# Side-chain replacements in a minibinder against a Streptomyces LuxR-type protein

The target is a LuxR-type helix-turn-helix domain protein from Streptomyces, and the sequence shown may be only part of it. The site combines a helical surface, bearing both basic and acidic side chains, with a neighbouring proline-rich loop. All structures and binding effects described here are computed rather than measured.

Target sequence: MTSTVATPITPLTRAQKRVAAHLVCGLTNPEIAGEEHLSGDTVSSHVRVMRQNLHCPPRSSRAVLAHALLSHQQVPPPPPSLLRRAFEPDADDQLLISAIAEHSRPDDIARTARIPVGELRTRTDGLARRAGASNAAHLIGLAHTHGILGGEGSTAAEQPPAQPAGAAR

Starting binder, 79 residues: NKELKKLKKILKKLEKILEEFFRIIEEFEKKPESEFSPRETEAYQEALYLVMAVVDMKNQIKREYKRLKKEEKKKKKRR

Predicted structure:
Amino acid sequence: MTSTVATPITPLTRAQKRVAAHLVCGLTNPEIAGEEHLSGDTVSSHVRVMRQNLHCPPRSSRAVLAHALLSHQQVPPPPPSLLRRAFEPDADDQLLISAIAEHSRPDDIARTARIPVGELRTRTDGLARRAGASNAAHLIGLAHTHGILGGEGSTAAEQPPAQPAGAAR
Amino acid sequence: NKELKKLKKILKKLEKILEEFFRIIEEFEKKPESEFSPRETEAYQEALYLVMAVVDMKNQIKREYKRLKKEEKKKKKRR
Repeated sequence: MTSTVATPITPLTRAQKRVAAHLVCGLTNPEIAGEEHLSGDTVSSHVRVMRQNLHCPPRSSRAVLAHALLSHQQVPPPPPSLLRRAFEPDADDQLLISAIAEHSRPDDIARTARIPVGELRTRTDGLARRAGASNAAHLIGLAHTHGILGGEGSTAAEQPPAQPAGAAR
Repeated sequence: NKELKKLKKILKKLEKILEEFFRIIEEFEKKPESEFSPRETEAYQEALYLVMAVVDMKNQIKREYKRLKKEEKKKKKRR
């Protein structure tokens, strides 16, 4: 295991936290721009700086970024989905959720989740649909909401981010 | 179409609610968080959470509105 213990992050600014709150709810950059009355370029810049502040790779997926945002308690997890009453992933679903949260590249996700890469999109879309998630970032947000991620409850031995005590509600 | 009108009315109400919450958030944001009392910190976080909930509800309703509008277009093209 060669991962480092997480270094202290740079906390987000208020503007960045507002953008991040939408991101973990699954909004796209154009949707965030509309909600916050920002340009698309400004939203893109905020997302880039969030990656830097949280020590995420510059090309990390939005799902990986959402996981980092929530693990460092920079935003609360999203409210439960209005379209789905329950989110009860089985063991294979939980492995896939962990893989999506920790890896940005499809090959890495598929390998970690033990899924053929050609089946990854279908499996991820089905899981998101069952969870009531709009996309992978929202799926990771809901996984935090339901306690599947974010605590010490993750089954993956992959390096989770350091997490301070006490998440805000 | 009656369904589309109902969804549009709901969206308009949700936008109005969001405007009110954004005004509340802007009031909190006039000073640094380091100057917040514990009560103010709690209230600010609650307001942000409520904004997240209303935005999520609005977007789900927008998706339903677009779906129904597409179905109405398909029916008109068949005529």

The binder meets the site with two helices and the loop between them. Each step modifies the best design so far, called the incumbent, and is compared with it. Replacements are always made in the binder.

## Step 1. Position 29

The replacement is glutamate 29 to lysine, in the first helix. Glu29 forms a salt bridge with target Arg18 and lies against target Arg14, with which it shares a backbone hydrogen bond.

When lysine is put into the binder, predicted affinity for the target falls. The model cannot place the binder reliably, probably because a positive charge now faces the arginines. The starting design remains the incumbent.

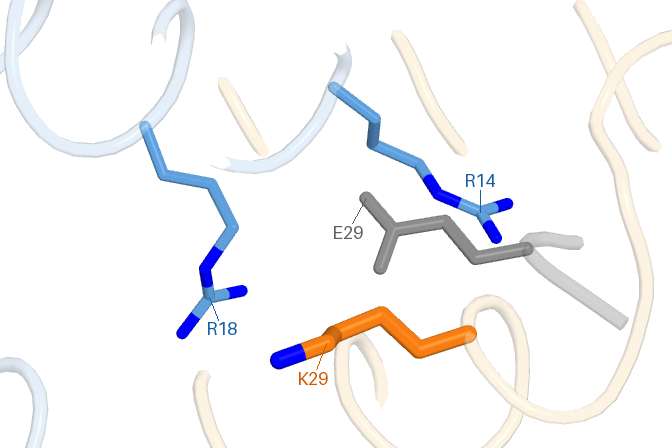
Glutamate 29 to lysine near target Arg14 and Arg18, with the old side chain gray, the new one orange and target residues blue. These views use one predicted model apiece and draw its polar contacts as dashes; the description keeps to bonds found in a majority of the models.

## Step 2. Positions 29 and 56

The replacements are glutamate 29 to tryptophan and, in the second helix, aspartate 56 to tryptophan. Glu29 pairs with target Arg18, while Asp56 only grazes target Cys25 and His138.

Carrying both, the binder is predicted to be impaired in binding. No dependable arrangement of the complex emerges. Loss of the salt bridge or the bulk of either ring could be responsible, and neither replacement is kept.

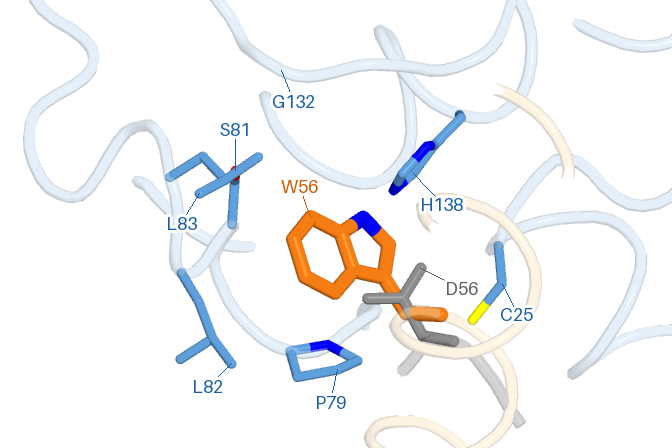
Aspartate 56 to tryptophan, with target Cys25, Pro79, Leu82 and His138.

## Step 3. Positions 22 and 56

This step changes phenylalanine 22 to tyrosine and aspartate 56 to methionine. Phe22, in the first helix, brushes target Arg18, Glu35 and Glu36, and Asp56 sits loosely by target Cys25 and His138.

Should the binder carry this pair, its affinity is expected to rise. Tyr22 stays in light contact, now with target His22, Glu35 and Glu36, while Met56 settles against target Cys25, Pro78 and Pro79. A flexible, nonpolar chain plausibly suits that surface better than a carboxylate, although the two replacements are not tested apart. Both enter the incumbent.

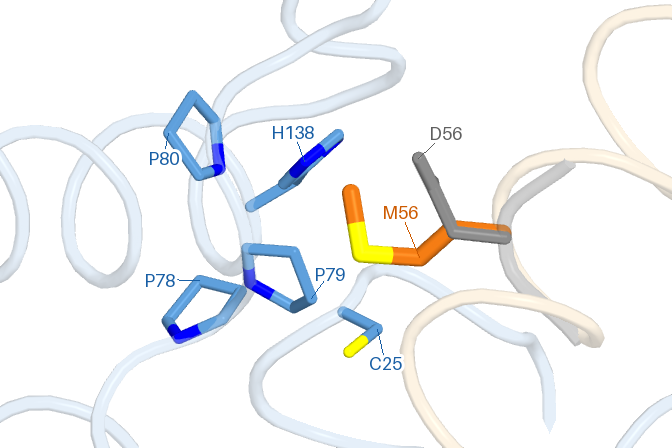
Aspartate 56 to methionine, with target Cys25, Pro78, Pro79 and His138.

## Step 4. Positions 42 and 59

The second helix receives glutamate 42 to lysine and asparagine 59 to methionine. Glu42 has no persistent contact with the target, and Asn59 rests on target Leu27.

When these are introduced, the modelled complex is about as tight as before. Lys42 also stays clear of the target. Met59 reaches target Glu31 and Glu35 as well as Leu27, but a nonpolar chain may gain little from acidic neighbours. The incumbent stands.

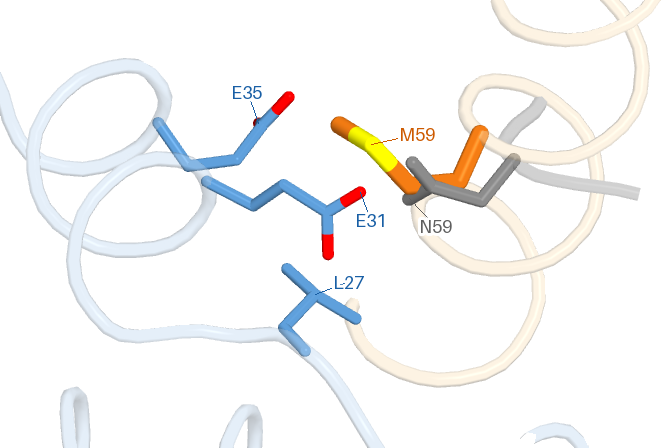
Asparagine 59 to methionine, with target Leu27, Glu31 and Glu35.

## Step 5. Position 32

The replacement is proline 32 to valine, in the connecting loop. Pro32 makes only glancing contact with target Arg14.

Following this change, predicted binding is reduced. Val32 meets Arg14 just as lightly, so the contacts do not explain the result. Proline may help hold the loop in shape, and it is retained.

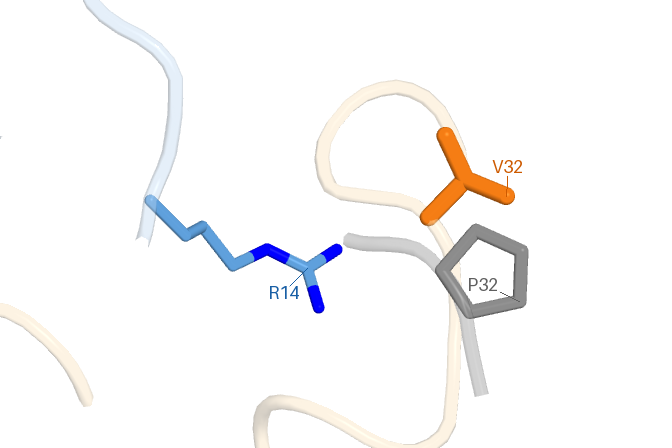
Proline 32 to valine, with target Arg14.

## Step 6. Positions 55 and 56

The replacements are valine 55 to isoleucine and methionine 56 to glutamate. Val55 lies against target His22, Leu27 and Glu35, and Met56 covers target Cys25, Pro78 and Pro79.

Where both are made, the binder's computed affinity slips. Ile55 keeps His22 and Leu27 but loses Glu35. Glu56 only skims the target, around Pro79 to Leu82, Gly132 and His138. Lost nonpolar packing is a likely cause, though this step cannot apportion it. The pair is discarded.

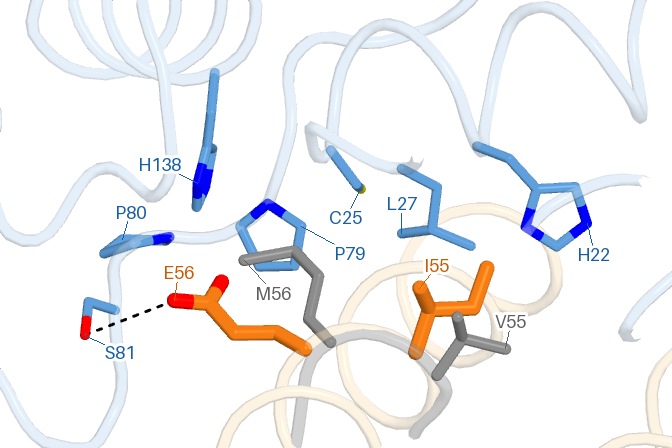
Methionine 56 to glutamate and valine 55 to isoleucine, with target His22, Cys25, Leu27 and Pro79.

## Step 7. Position 55

The replacement is valine 55 to proline, within the second helix, where valine contacts target His22, Leu27 and Glu35.

With proline put into the binder, predicted affinity falls. Pro55 keeps Leu27 and Glu35 but loses His22. Binder Tyr22 gains a hydrogen bond to target His22, and binder Met56 reaches target His138, without making up the difference. Proline lacks the backbone amide hydrogen a helix needs, so it probably strains this segment. Val55 stays.

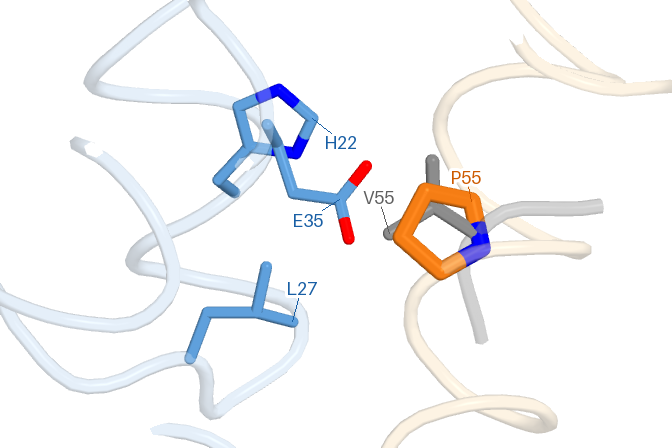
Valine 55 to proline, with target His22, Leu27 and Glu35.

## Step 8. Position 56

Methionine 56 to glutamate is now made alone. The methionine lies across target Cys25, Pro78 and Pro79.

Carrying glutamate, the binder is impaired in predicted binding relative to the incumbent. Glu56 merely grazes target Cys25 and His138, as the original aspartate did, and binder Val55 loses target His22. This replacement is therefore enough for a loss, probably because a charged group is poorly accommodated on this largely nonpolar patch. Met56 stays.

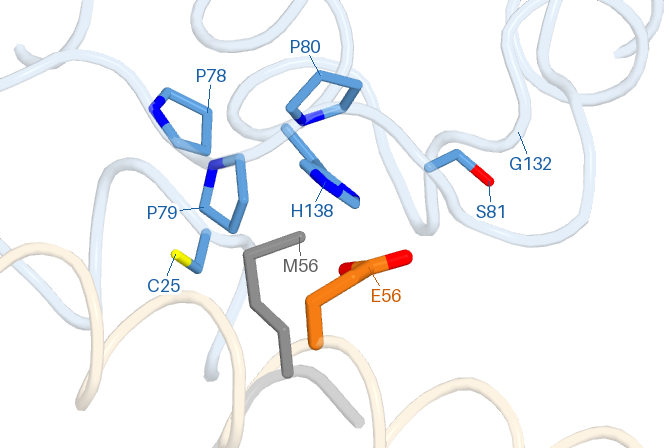
Methionine 56 to glutamate, with target Cys25, Pro78, Pro79 and His138.

## Step 9. Positions 25 and 49

The replacements are isoleucine 25 to aspartate, in the first helix, and tyrosine 49 to phenylalanine, in the second. Ile25 lightly touches target Arg18, and Tyr49 rests on target Pro79.

Should the binder carry both, its affinity is predicted to fall. Yet Asp25 forms a salt bridge with Arg18, and Phe49 keeps Pro79. Binder Phe28 gains a backbone hydrogen bond with target Arg14 and binder Lys62 pairs with target Glu35, while binder Glu29 no longer lies against Arg14. These contacts do not readily explain the loss, though aspartate may destabilize the helix. Neither replacement is kept.

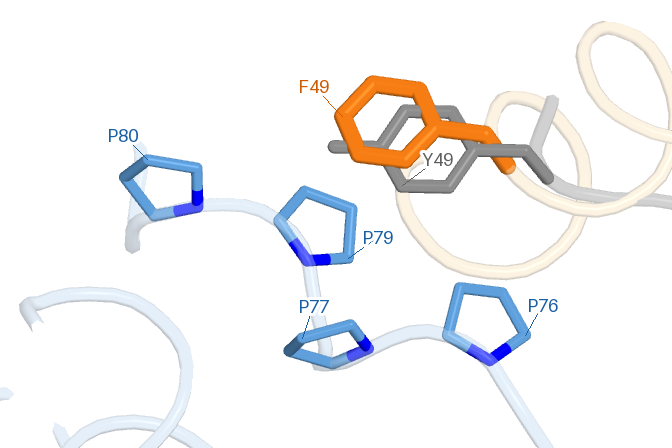
Tyrosine 49 to phenylalanine, with target Pro76, Pro77, Pro79 and Pro80.

## Step 10. Positions 57 and 58

The second helix receives methionine 57 to glutamine and lysine 58 to proline. Met57 contacts target Leu82, and Lys58 forms a salt bridge with target Glu35.

When these are introduced, the predicted complex is far weaker, and the binder has no reliable placement. The pair removes a hydrophobic partner and a charge partner while putting proline inside a helix, any of which could contribute. The incumbent is unchanged.

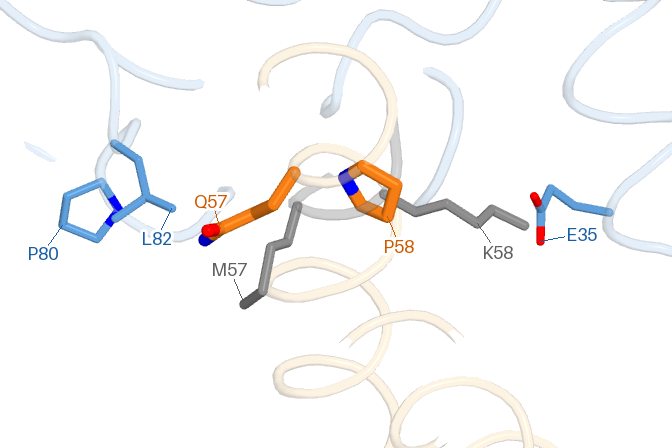
Methionine 57 to glutamine and lysine 58 to proline, with target Glu35, Pro80 and Leu82.

## Step 11. Position 52

The replacement is methionine 52 to glutamine. Met52, in the second helix, sits among target Ala21, Cys25, Pro76, Pro78 and Pro79.

Following this change, predicted binding is greatly enhanced. Gln52 hydrogen-bonds to the backbone of Ala21 and Pro76 while still lying against Ala21, Cys25 and Pro79. Binder Tyr22 now contacts target Arg18 and hydrogen-bonds to target His22 and Glu36, although binder Val55 loses His22.

The likely reason is that this pocket, despite its nonpolar side chains, exposes backbone carbonyls. Glutamine has roughly methionine's reach and adds an amide that can satisfy them. This design becomes the incumbent.

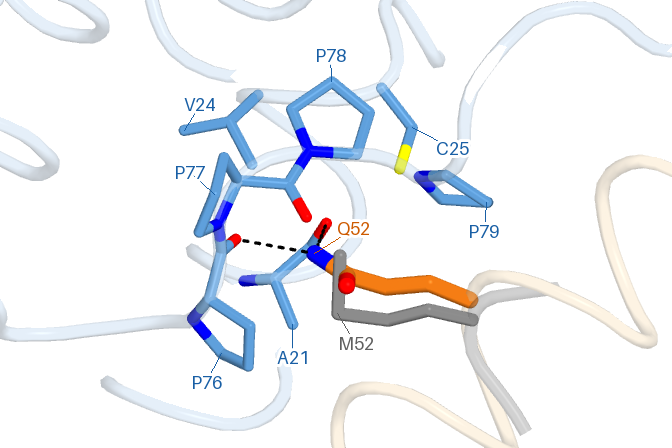
Methionine 52 to glutamine, with target Ala21, Cys25, Pro76 and Pro79.

## Step 12. Positions 29 and 44

The replacements are glutamate 29 to asparagine and, in the second helix, tyrosine 44 to proline. Both original residues lie against target Arg14, and Glu29 also pairs with target Arg18.

Where these are made, computed affinity drops sharply. Asn29 keeps Arg14, with a backbone hydrogen bond, but loses the salt bridge. Pro44 makes no lasting contact, and binder Ile25 leaves Arg18. New salt bridges from binder Glu26 to Arg18 and binder Glu33 to Arg14 do not compensate. The lost charge, the lost ring and a distorted helix are all plausible causes. Both replacements are dropped.

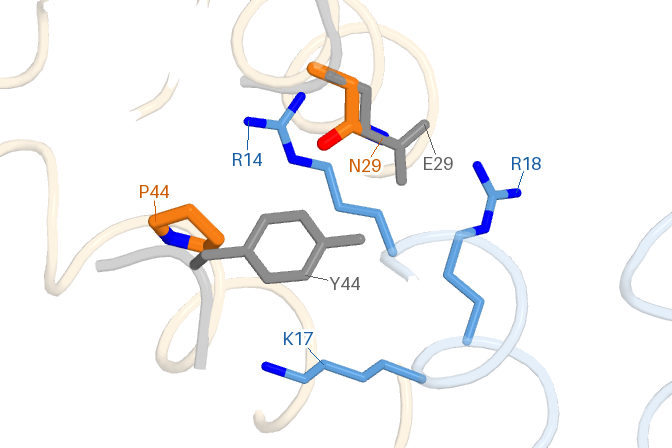
Glutamate 29 to asparagine and tyrosine 44 to proline, with target Arg14, Lys17 and Arg18.

## Step 13. Positions 49 and 51

This step changes tyrosine 49 to histidine and valine 51 to threonine. Tyr49 spans target Pro76 and Pro79, while Val51 brushes target His22.

When both are put into the binder, predicted affinity falls. His49 keeps only Pro79, Thr51 has no stable contact, and the binder shifts. Binder Asn59 gains target Leu27 and Glu35, and binder Arg63 pairs with target Glu31, but binder Tyr22 loses target Arg18, His22 and Glu36. The smaller ring may cover the prolines less well, though threonine could also contribute. The incumbent stands.

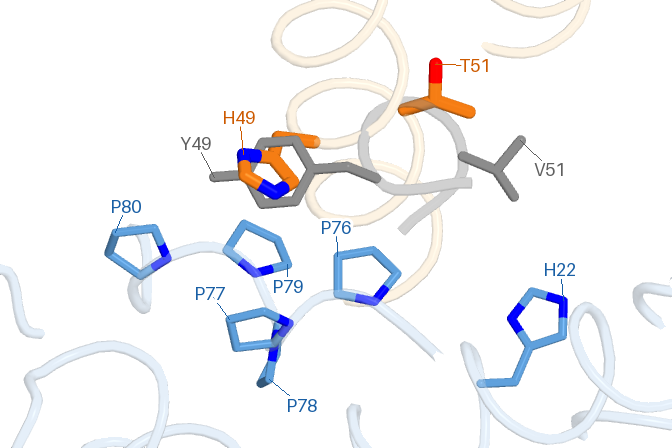
Tyrosine 49 to histidine and valine 51 to threonine, with target His22, Pro76 and Pro79.

## Step 14. Positions 33 and 56

The replacements are glutamate 33 to lysine and methionine 56 to glutamine. Glu33, in the loop, lies against target Arg14 and pairs with target Lys17. Met56 contacts target Cys25 and Pro79.

Carrying both, the binder is predicted to be severely impaired in binding. Lys33 loses hold of the target, and Gln56 hydrogen-bonds to target His138 and the Pro79 backbone. The binder moves, separating its Tyr22 from target Glu36 and its Ile25 from target Arg18. Charge repulsion and lost nonpolar packing may together outweigh the new hydrogen bonds. Neither replacement is kept.

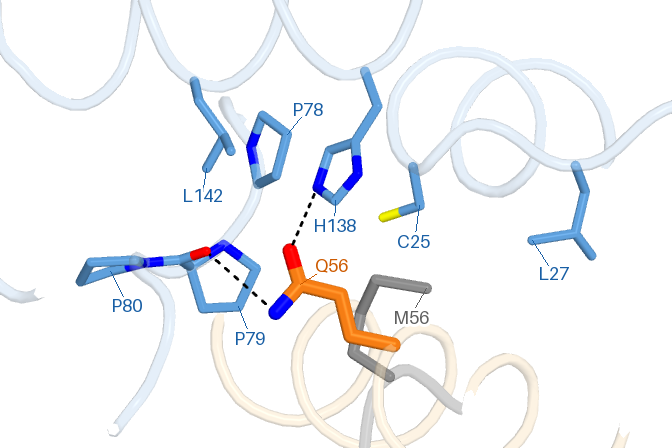
Methionine 56 to glutamine, with target Cys25, Pro79 and His138.

## Step 15. Positions 26 and 52

The replacements are glutamate 26 to arginine and glutamine 52 to tyrosine. Glu26, in the first helix, grazes target Arg18, and Gln52 hydrogen-bonds to the backbone of target Ala21 and Pro76.

Should the binder carry this pair, its affinity is expected to fall. Arg26 makes no persistent contact. Tyr52 lies against target Ala21, His22 and Cys25 without the backbone bonds. The binder shifts, so that its Val55 and Asn59 gain contacts while its Tyr22 loses target Arg18, His22 and Glu36. The ring probably cannot stand in for the amide, and the added positive charge may also hurt. The incumbent is retained.

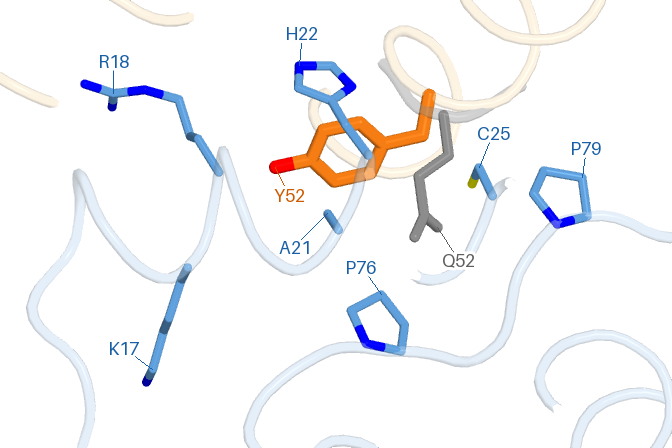
Glutamine 52 to tyrosine, with target Ala21, His22, Cys25 and Pro76.

## Step 16. Positions 28 and 36

The replacements are phenylalanine 28 to leucine, in the first helix, and phenylalanine 36 to glutamine, in the loop. Phe28 shares a backbone hydrogen bond with target Arg14, which Phe36 touches only lightly.

When these are introduced, the modelled complex is tighter. Leu28 now just brushes Arg14, while Gln36 hydrogen-bonds to it. An amide oxygen is a good partner for arginine and may account for the gain, but leucine's share is not isolated. Both enter the incumbent.

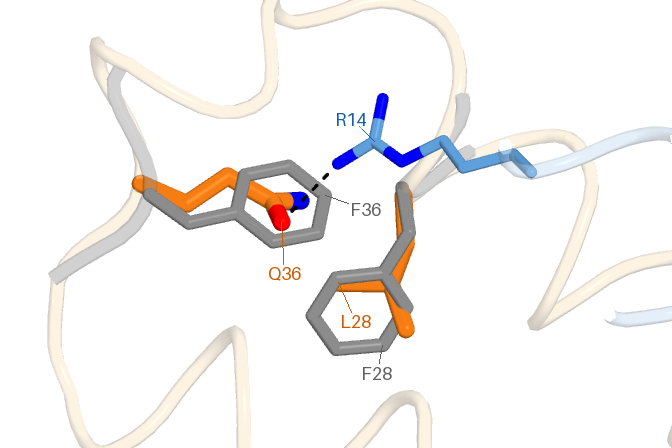
Phenylalanine 28 to leucine and phenylalanine 36 to glutamine, with target Arg14.

## Step 17. Positions 44 and 60

The second helix receives tyrosine 44 to tryptophan and glutamine 60 to glutamate. Tyr44 rests on target Arg14, and Gln60 skims target Leu82 and Leu83.

Following these changes, predicted binding is reduced. Trp44 reaches target Lys17 as well as Arg14. Glu60 hydrogen-bonds to target Ser81 and the backbone of Leu82 and Leu83, and binder Met56 regains target Pro79. However, binder Tyr22 and Ile25 lose target Arg18, and binder Lys31 loses its backbone hydrogen bond with Arg14. The losses around these arginines may outweigh the gains, and the pair is not kept.

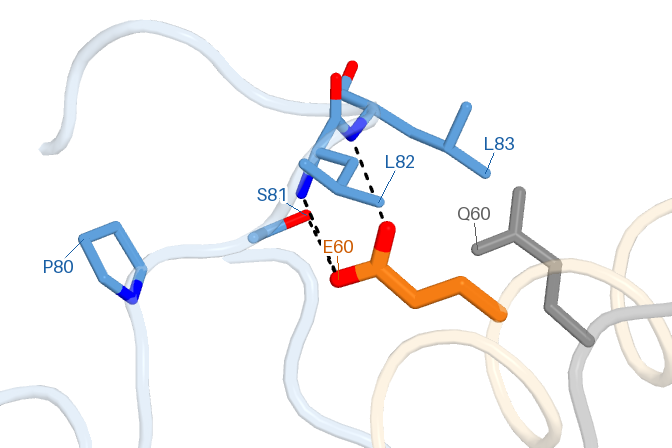
Glutamine 60 to glutamate, with target Pro80, Ser81, Leu82 and Leu83.

## Final design

The best design is the one from step 16: NKELKKLKKILKKLEKILEEFYRIIEELEKKPESEQSPRETEAYQEALYLVQAVVMMKNQIKREYKRLKKEEKKKKKRR

It differs from the start by Tyr22, Leu28, Gln36, Gln52 and Met56. Its interface is modelled with confidence, and its predicted binding is far better than that of the starting binder.

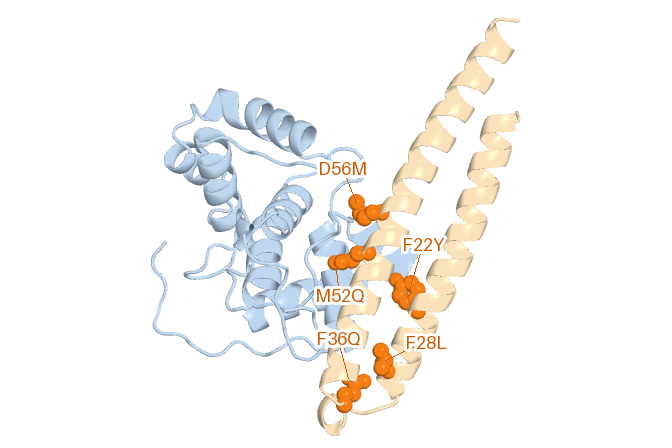
The final complex, with the target pale blue, the binder pale orange and side chains that differ from the start as orange spheres.

## What the target wants from a binder

At target Arg14, Lys17 and Arg18, the predictions favor acidic and hydrogen-bonding partners, here binder Glu29, Glu33 and Gln36, supported by packing from Ile25, Tyr44 and Leu48. Binder Tyr22 links Arg18 to target His22 and Glu36, and binder Lys58 pairs with target Glu35.

The clearest preference is for glutamine at binder position 52, bonded to the backbone of target Ala21 and Pro76. Around it, the predictions favor nonpolar or aromatic side chains: binder Tyr49 on the target's prolines, Val55 on target Leu27, Met56 on target Cys25 and Met57 on target Leu82.

They disfavor positive charge facing the basic patch, an acid at binder position 56, proline within the second helix and valine in place of the loop's Pro32. Added hydrogen bonds or salt bridges are not enough in themselves, since several designs that gain them while losing contacts at target Arg14 or Arg18 are predicted to bind less well.